# Fitting an antibody to an iron-sulfur protein domain

How can one binder suit a surface where acidic side chains, arginines and exposed hydrophobic groups lie close together, mostly on loops? That is the problem posed by this site on a 2Fe-2S iron-sulfur cluster binding domain-containing protein from Paenibacillus. The binder is an antibody Fv, numbered sequentially along each chain.

Target: MSSNNRVTIQATGESFEVAPREFILDAAIKQQASIPYSCRNGTCRTCISTVVEGKVEQHDIEDCLISPSELAAGQRLICLSTASGDVIIEPLRKLPKKQPVQA

Starting design: VH: QVQLQQSGPRLVRPSQTLSLTCAISGDSDLEKFPSWSWIRQSPSRGLEWLGRTKLRFIQRNDYAVSVKSRITVNPDTSRNQFTLQLNSVTPEDTALYYCARGPSRPRAFDIWGQGTLVTVSS VL: QSALTQPASVSGSPGQSITISCTGTSSDVDRFDHVSWYQQHPDKAPKVLLYEVNKRPSGVSSRFSGSKSGNTASLTISGLQAEDQADYHCSSFVEDDPFVFGGGTKLTVL

Modelled complex:
Amino acid sequence: MSSNNRVTIQATGESFEVAPREFILDAAIKQQASIPYSCRNGTCRTCISTVVEGKVEQHDIEDCLISPSELAAGQRLICLSTASGDVIIEPLRKLPKKQPVQA
Amino acid sequence: QVQLQQSGPRLVRPSQTLSLTCAISGDSDLEKFPSWSWIRQSPSRGLEWLGRTKLRFIQRNDYAVSVKSRITVNPDTSRNQFTLQLNSVTPEDTALYYCARGPSRPRAFDIWGQGTLVTVSS
Amino acid sequence: QSALTQPASVSGSPGQSITISCTGTSSDVDRFDHVSWYQQHPDKAPKVLLYEVNKRPSGVSSRFSGSKSGNTASLTISGLQAEDQADYHCSSFVEDDPFVFGGGTKLTVL
Repeated sequence: MSSNNRVTIQATGESFEVAPREFILDAAIKQQASIPYSCRNGTCRTCISTVVEGKVEQHDIEDCLISPSELAAGQRLICLSTASGDVIIEPLRKLPKKQPVQA
Repeated sequence: QVQLQQSGPRLVRPSQTLSLTCAISGDSDLEKFPSWSWIRQSPSRGLEWLGRTKLRFIQRNDYAVSVKSRITVNPDTSRNQFTLQLNSVTPEDTALYYCARGPSRPRAFDIWGQGTLVTVSS
Repeated sequence: QSALTQPASVSGSPGQSITISCTGTSSDVDRFDHVSWYQQHPDKAPKVLLYEVNKRPSGVSSRFSGSKSGNTASLTISGLQAEDQADYHCSSFVEDDPFVFGGGTKLTVL
């Protein structure tokens, strides 16, 4: 029996494994799953996602730019969140477009 | 008030490890403020953030891309200190090294140590 | 790939206002309010003047103000005084490097 949880991104169907005390974004980066991010410390809100199914715990709330109403609506900053069991999430932002190299 | 006091050797030979310590005193400590950084300054590169340790739900280290393969920042909560270790130094690592509090809230480096000039020379 | 560009030097006379720019090559300065500004006198550690573009820490004079337009942040010093002569640095997030400093600007008070 695996101690890891499965996180699925609703729109793409991408899934990846997350350990119980591992931040979801860190696992996504290691496993090349597509979650938008920039700061990785809760302040830029690029990783904000809706929890479609399951339980996602928001950690380090005092560092995070996320309101009580956003939390109550099931939104999380994935860069500082953990999964409790298997979950389905949907990012609210698009992946950042990489800046092209100028000639 | 919060004070950051730096210590460590000021001369390091090429290929060796640069090690510095930052001691925190006053009304702040590693558990109360979550983010603690090392920054260096040289004439050729100006100010350069090197890395940080963040202590909240889990310990998390963030490192600048330029040094990521050679750097470790370690907290020591029992001594209210954090350290920089930079491996395999070259003369390009000669710089004035600062420890600093942040970023967190405020989202800035709001308290700085006195600076330690480290020369890397044979 | 992104860097923060500052002018190498600026000058002004006592009582004037001056502005120092900080321009990113990526969209990060535009997209996020993460720019901070630091004053550094000779042989001293930097001191934070502004964070999150325009917020002043307690104890920083209201003569220092910040703004942002597009991908350029600006520090404005009004009522210029002799003690304002120093180096000024900006910092921000950039893609894949969480904290980057500009090259610095030397302010000379004439």

Every structure here is predicted, and every binding outcome is computed from those structures rather than measured. Each step alters the reference, meaning the best design so far.

Step 1. Light-chain Asp30 and Arg31, in CDR-L1, make no consistent contact with the target. What is the predicted effect of Asp30Arg with Arg31Tyr on binding? Result: Positive, and this becomes the reference. Arg30 forms a salt bridge with target Glu70 and rests against Leu65 and the like-charged Arg45. Tyr31 meets target Leu65 and hydrogen-bonds to the Thr43 backbone. The binder shifts, and light-chain Asp96 gains a hydrogen bond to target Ser38. Engaging two idle positions probably helps, though neither replacement can be credited alone.

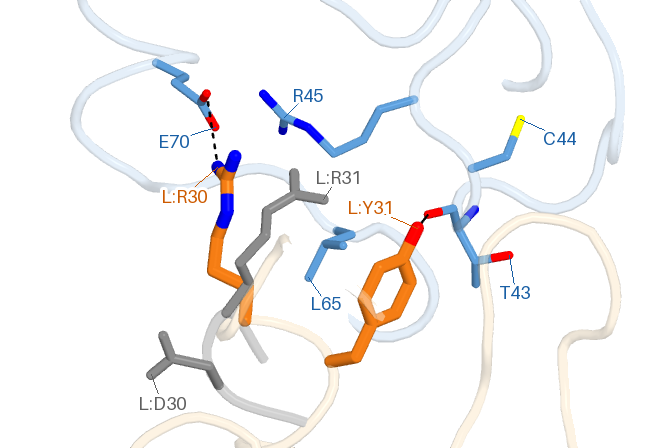
Light-chain Asp30Arg and Arg31Tyr, with the old binder overlaid on the new pose, old side chains gray, new ones orange, and target Thr43, Arg45, Leu65 and Glu70 blue. In every panel, a dashed line is a polar contact in that particular model; some don't hold up in repeat predictions, and the text doesn't count them.

Step 2. Heavy-chain Arg105, in CDR-H3, lies against target Glu62. Is the Arg105Lys variant expected to keep, gain or lose binding? Result: Likely to keep it, and the reference stands. Lysine makes the same contact, suggesting that either long, positive side chain serves here.

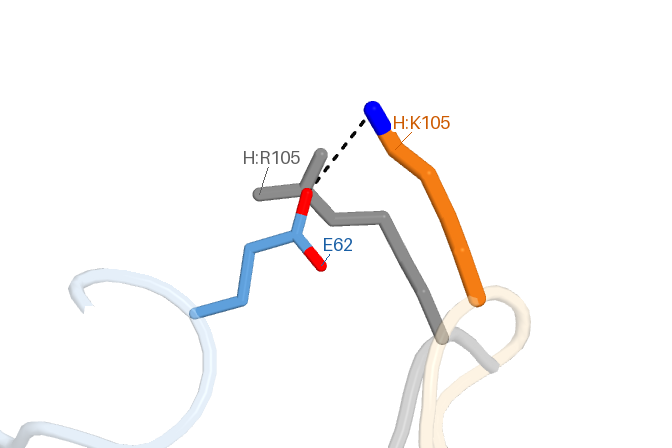
Heavy-chain Arg105Lys beside target Glu62.

Step 3. In CDR-H2, heavy-chain Lys54 forms salt bridges with target Asp60 and Asp63. Heavy-chain Arg56 lies against target Asp60 and Glu62 and pairs with Glu62 and Asp63. Is Lys54Asp with Arg56His worth pursuing? Result: No, it is predicted to bind far worse. No reliable bound arrangement emerges. Aspartate plausibly repels the acidic patch, while the shorter, mostly neutral histidine is a poor substitute for arginine.

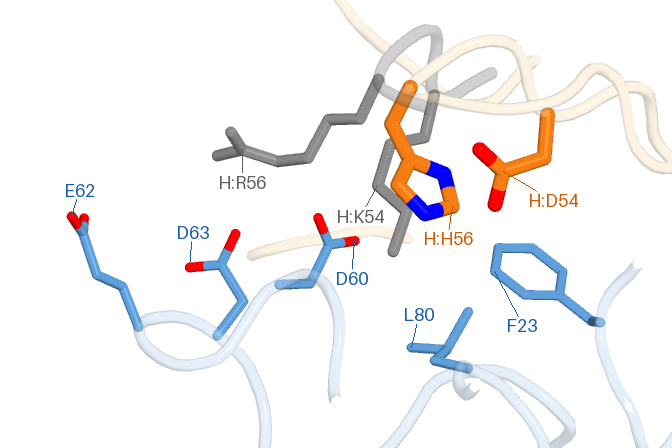
Heavy-chain Lys54Asp and Arg56His with target Asp60, Glu62 and Asp63.

Step 4. Light-chain Asp96, in CDR-L3, hydrogen-bonds to target Ser38. Is predicted binding better after Asp96Thr, or not? Result: Not better; about unchanged, so the reference stays. Threonine only grazes target Cys39, Asn41 and Thr43, which suggests that the lost hydrogen bond is worth little.

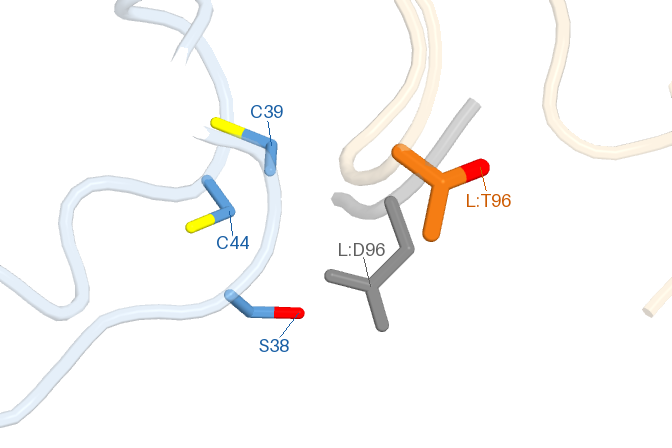
Light-chain Asp96Thr near target Ser38, Cys39 and Cys44.

Step 5. Heavy-chain Arg60, in CDR-H2, touches target Phe23, pairs with Asp26 and hydrogen-bonds to the backbone of Arg40, despite their like charges. Light-chain Glu95, in CDR-L3, bonds backbone to backbone with target Cys44. If the reference acquires Arg60Leu and Glu95Ile, which way does modelled binding move? Result: Sharply downward, most likely. The complex cannot be placed with confidence. Losing arginine's polar contacts is a plausible cause, but the replacements are not tested separately.

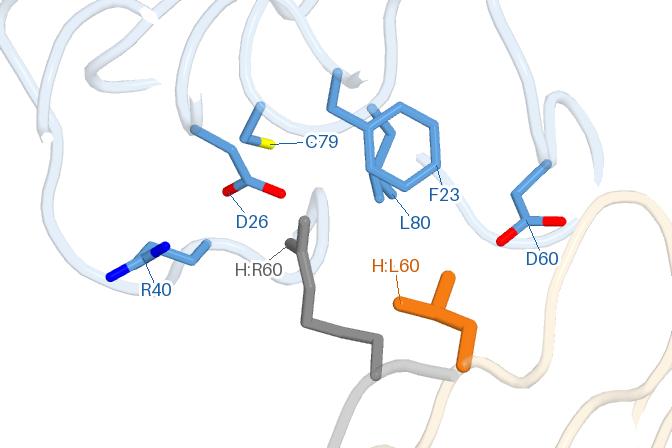
Heavy-chain Arg60Leu with target Phe23, Asp26 and Arg40.

Step 6. Heavy-chain Lys54 pairs with target Asp60 and Asp63. Would Lys54Arg make the binder better? Result: Probably not; the prediction looks worse, with some doubt. Arginine keeps the salt bridges and also reaches target Leu80, so the contacts do not explain a decline.

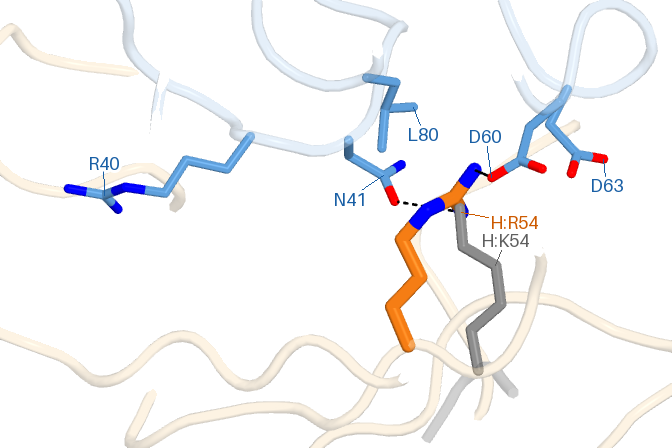
Heavy-chain Lys54Arg with target Asp60, Asp63 and Leu80.

Step 7. Heavy-chain Phe57, in CDR-H2, nestles against target Arg21, Phe23, His59 and Thr82, with a backbone hydrogen bond to Arg21. What is the computed effect of Phe57Pro on binding? Result: Negative. Proline merely brushes target His59 and Asp60. Its small ring probably cannot cover the surface that the aromatic ring does, and it may also constrain the loop.

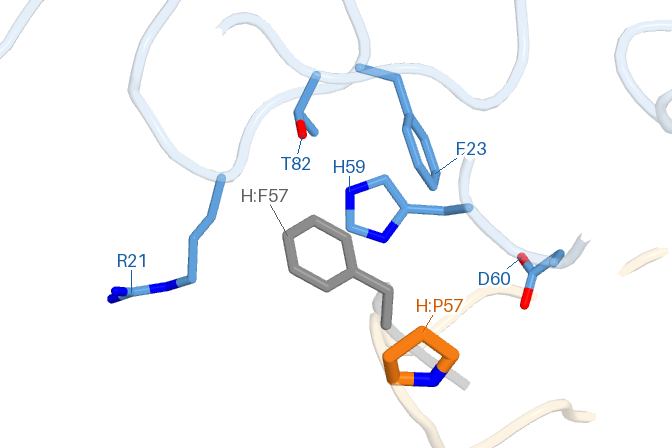
Heavy-chain Phe57Pro with target Arg21, Phe23, His59 and Thr82.

Step 8. Heavy-chain Arg56 engages target Asp60, Glu62 and Asp63, while light-chain Glu95 bonds to the target Cys44 backbone. Should Arg56Leu with Glu95Asp be expected to keep, gain or lose binding? Result: Likely to lose it. Leu56 still touches target Asp60 but cannot form salt bridges, and Asp95 makes a backbone hydrogen bond to target Thr43 instead. Lost charge pairing seems the likelier cause, though either replacement may contribute.

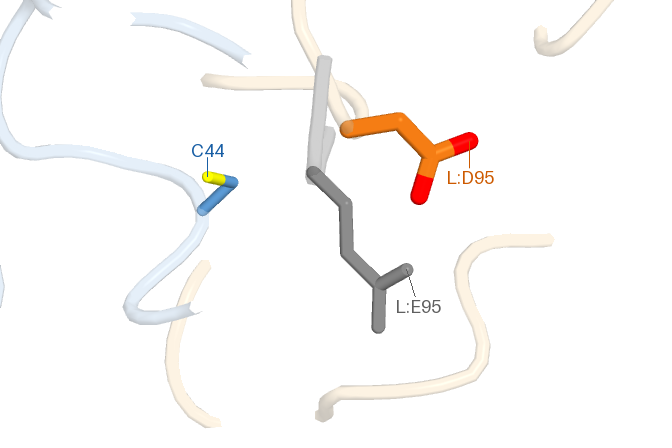
Light-chain Glu95Asp beside target Cys44.

Step 9. Heavy-chain Phe57 contacts target Arg21, Phe23, His59 and Thr82, and its neighbour Ile58 also leans on Phe23. Is Phe57Pro with Ile58Leu worth pursuing? Result: No, predicted binding is worse. Pro57 meets target Phe23, His59 and Asp60, and Leu58 meets target Arg21, Glu22 and Phe23. The binder moves and gains contacts elsewhere, but heavy-chain Lys54 loses target Asp63, while light-chain Arg30 and Tyr31 lose target Glu70 and Leu65, respectively. The losses apparently outweigh the gains.

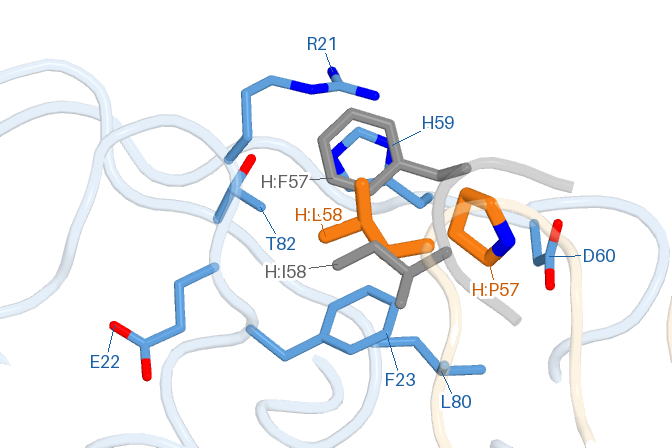
Heavy-chain Phe57Pro and Ile58Leu with target Arg21, Glu22, Phe23 and His59.

Step 10. Light-chain Val94, in CDR-L3, only skims target Thr43. Is modelled binding better after Val94Gly, or not? Result: Better, yes, and this becomes the reference. Gly94 makes a backbone hydrogen bond to target Thr43. Light-chain Tyr31 now also rests on Thr43, and light-chain Phe93 on target Asp63. Removing a branched side chain may let the loop and its neighbours settle closer.

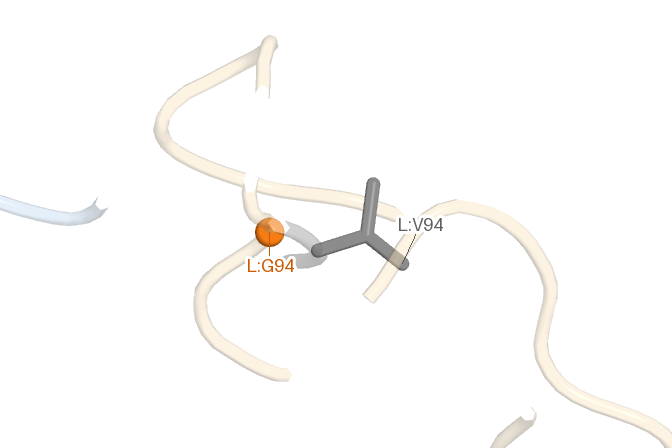
Close-up of light-chain Val94Gly.

Step 11. Light-chain Glu95 now only grazes target Cys39, Thr43 and Cys44, and light-chain Asp96 is similarly loose against target Ser38, Cys39 and Asn41. If the reference acquires Glu95Pro and Asp96Tyr, which way does predicted binding move? Result: Upward, most likely, and both are carried forward. Tyr96 lies against target Ser38 and Cys44, with a backbone hydrogen bond to Asn41. Pro95 makes little contact, and light-chain Tyr31 loses its packing against target Thr43. Tyrosine may supply surface while proline shapes the loop, but their shares are unknown.

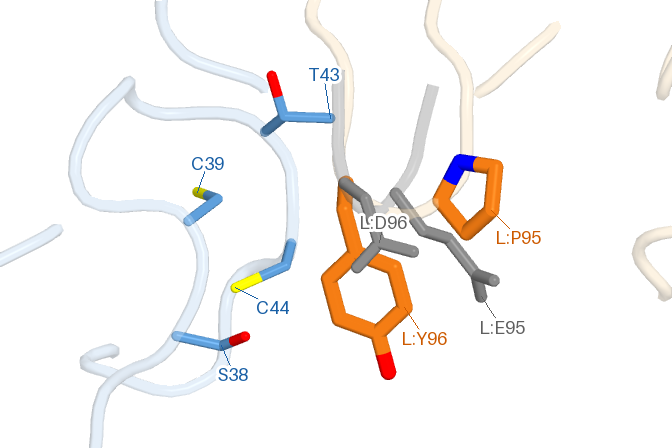
Light-chain Glu95Pro and Asp96Tyr with target Ser38, Cys39, Thr43 and Cys44.

Step 12. Heavy-chain Phe57 contacts target Arg21, His59 and Thr82, and heavy-chain Arg105 now forms a salt bridge with target Glu62. Would Phe57Pro with Arg105Lys make the binder better? Result: Probably not; it looks far worse in the prediction. There is no dependable structure from which to read contacts. Losing the aromatic ring probably matters, as in step 7, but the larger drop could reflect the lysine or the changed reference.

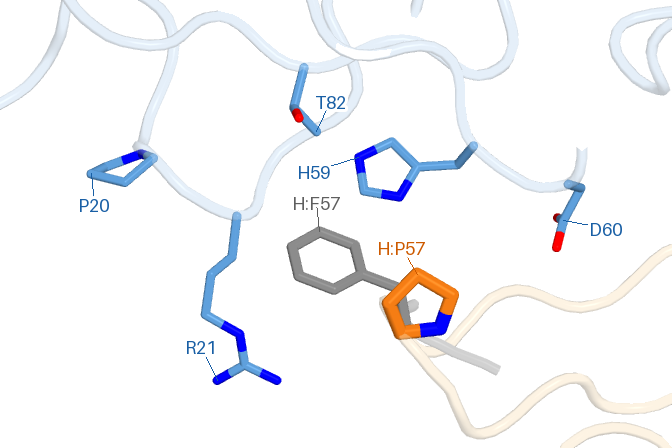
Heavy-chain Phe57Pro with target Pro20, Arg21, His59 and Thr82.

Step 13. Light-chain Gly94 now touches target Thr43 only lightly, while light-chain Tyr96 engages target Ser38, Asn41 and Cys44. What is the predicted effect of Gly94Thr with Tyr96Thr? Result: Negative. Thr94 and its neighbour Pro95 make backbone hydrogen bonds to target Thr43, but Thr96 scarcely reaches the target, and heavy-chain Asp62 loses target Asn41. Bonding to Thr43 apparently cannot offset the missing ring, the renewed branching at position 94, or both.

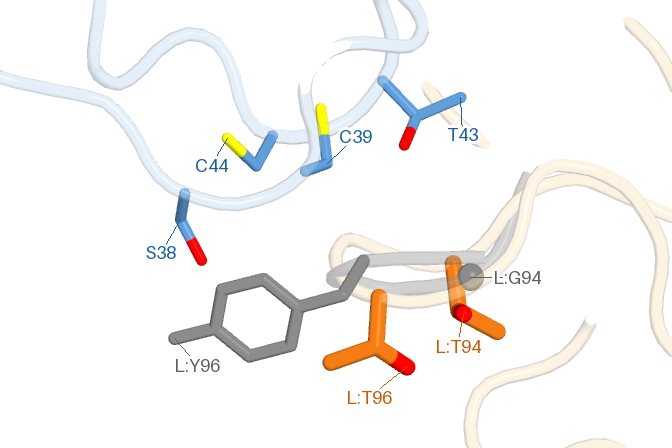
Light-chain Gly94Thr and Tyr96Thr with target Ser38, Cys39, Thr43 and Cys44.

Step 14. Heavy-chain Arg52, in CDR-H2, forms a salt bridge with target Asp63. Is the Arg52Leu variant expected to keep, gain or lose binding? Result: Likely to lose a great deal. Leucine finds no lasting contact with the target. This lone replacement suggests that a positive charge within reach of Asp63 matters greatly here.

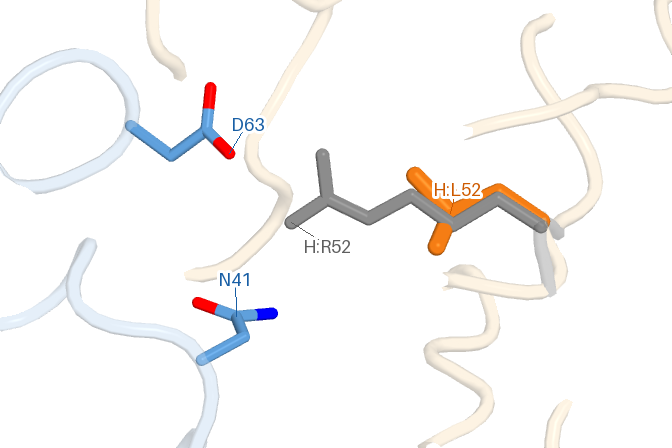
Heavy-chain Arg52Leu with target Asn41 and Asp63.

Step 15. Heavy-chain Phe57 rests on target Arg21, His59 and Thr82, and light-chain Phe93, in CDR-L3, on target Thr43, Asp63 and Leu65. Is Phe57Pro with Phe93Ile worth pursuing? Result: No, it is computed to bind worse. Pro57 keeps only a backbone hydrogen bond to target Arg21, and Ile93 touches only target Thr43. Heavy-chain Ile58 and Arg60 find new partners, but heavy-chain Arg56 loses its hold on the acidic patch. Reduced aromatic packing and those lost salt bridges probably both contribute.

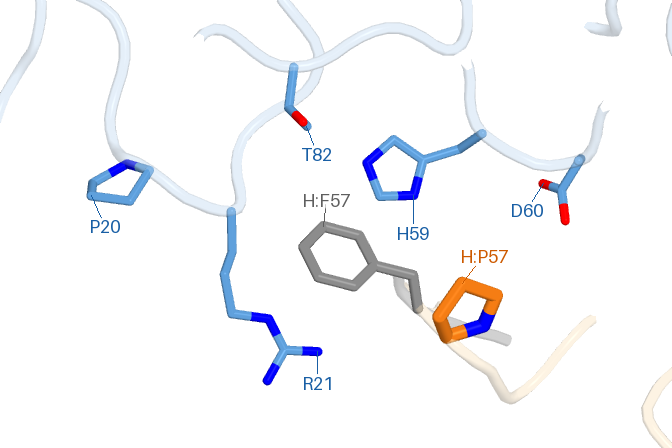
Heavy-chain Phe57Pro with target Arg21, His59, Asp60 and Thr82.

The best design overall is the reference from step 11, predicted to bind far better than the start, with a confidently modelled interface. It carries light-chain Asp30Arg, Arg31Tyr, Val94Gly, Glu95Pro and Asp96Tyr, and its heavy chain is unchanged.

Final design: VH: QVQLQQSGPRLVRPSQTLSLTCAISGDSDLEKFPSWSWIRQSPSRGLEWLGRTKLRFIQRNDYAVSVKSRITVNPDTSRNQFTLQLNSVTPEDTALYYCARGPSRPRAFDIWGQGTLVTVSS VL: QSALTQPASVSGSPGQSITISCTGTSSDVRYFDHVSWYQQHPDKAPKVLLYEVNKRPSGVSSRFSGSKSGNTASLTISGLQAEDQADYHCSSFGPYDPFVFGGGTKLTVL

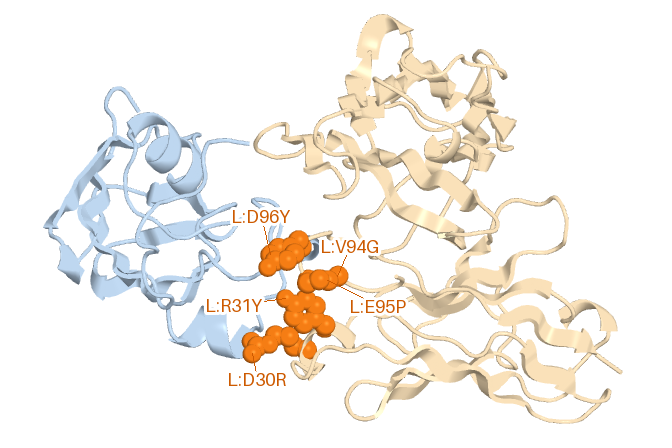
The whole final complex, with the target pale blue, the binder pale orange and side chains that differ from the start as orange spheres.

Against this target, the predictions favor positive side chains facing Asp60, Glu62 and Asp63: heavy-chain Arg52, Lys54 and Arg56, with lysine probably preferable at 54. Heavy-chain position 105 accepts lysine for arginine when tried alone. The predictions also favor keeping aromatic heavy-chain Phe57 against target Arg21, His59 and Thr82 and, on paired evidence only, heavy-chain Arg60 near target Asp26.

On the light chain, they favor Arg30 with Tyr31 around target Glu70 and Leu65, glycine at 94, and Pro95 with Tyr96 along the target loop from Ser38 to Cys44, probably with Phe93 retained. They disfavor acidic or neutral replacements for the positive CDR-H2 residues, proline at heavy-chain 57, and combinations that shrink the CDR-L3 aromatics.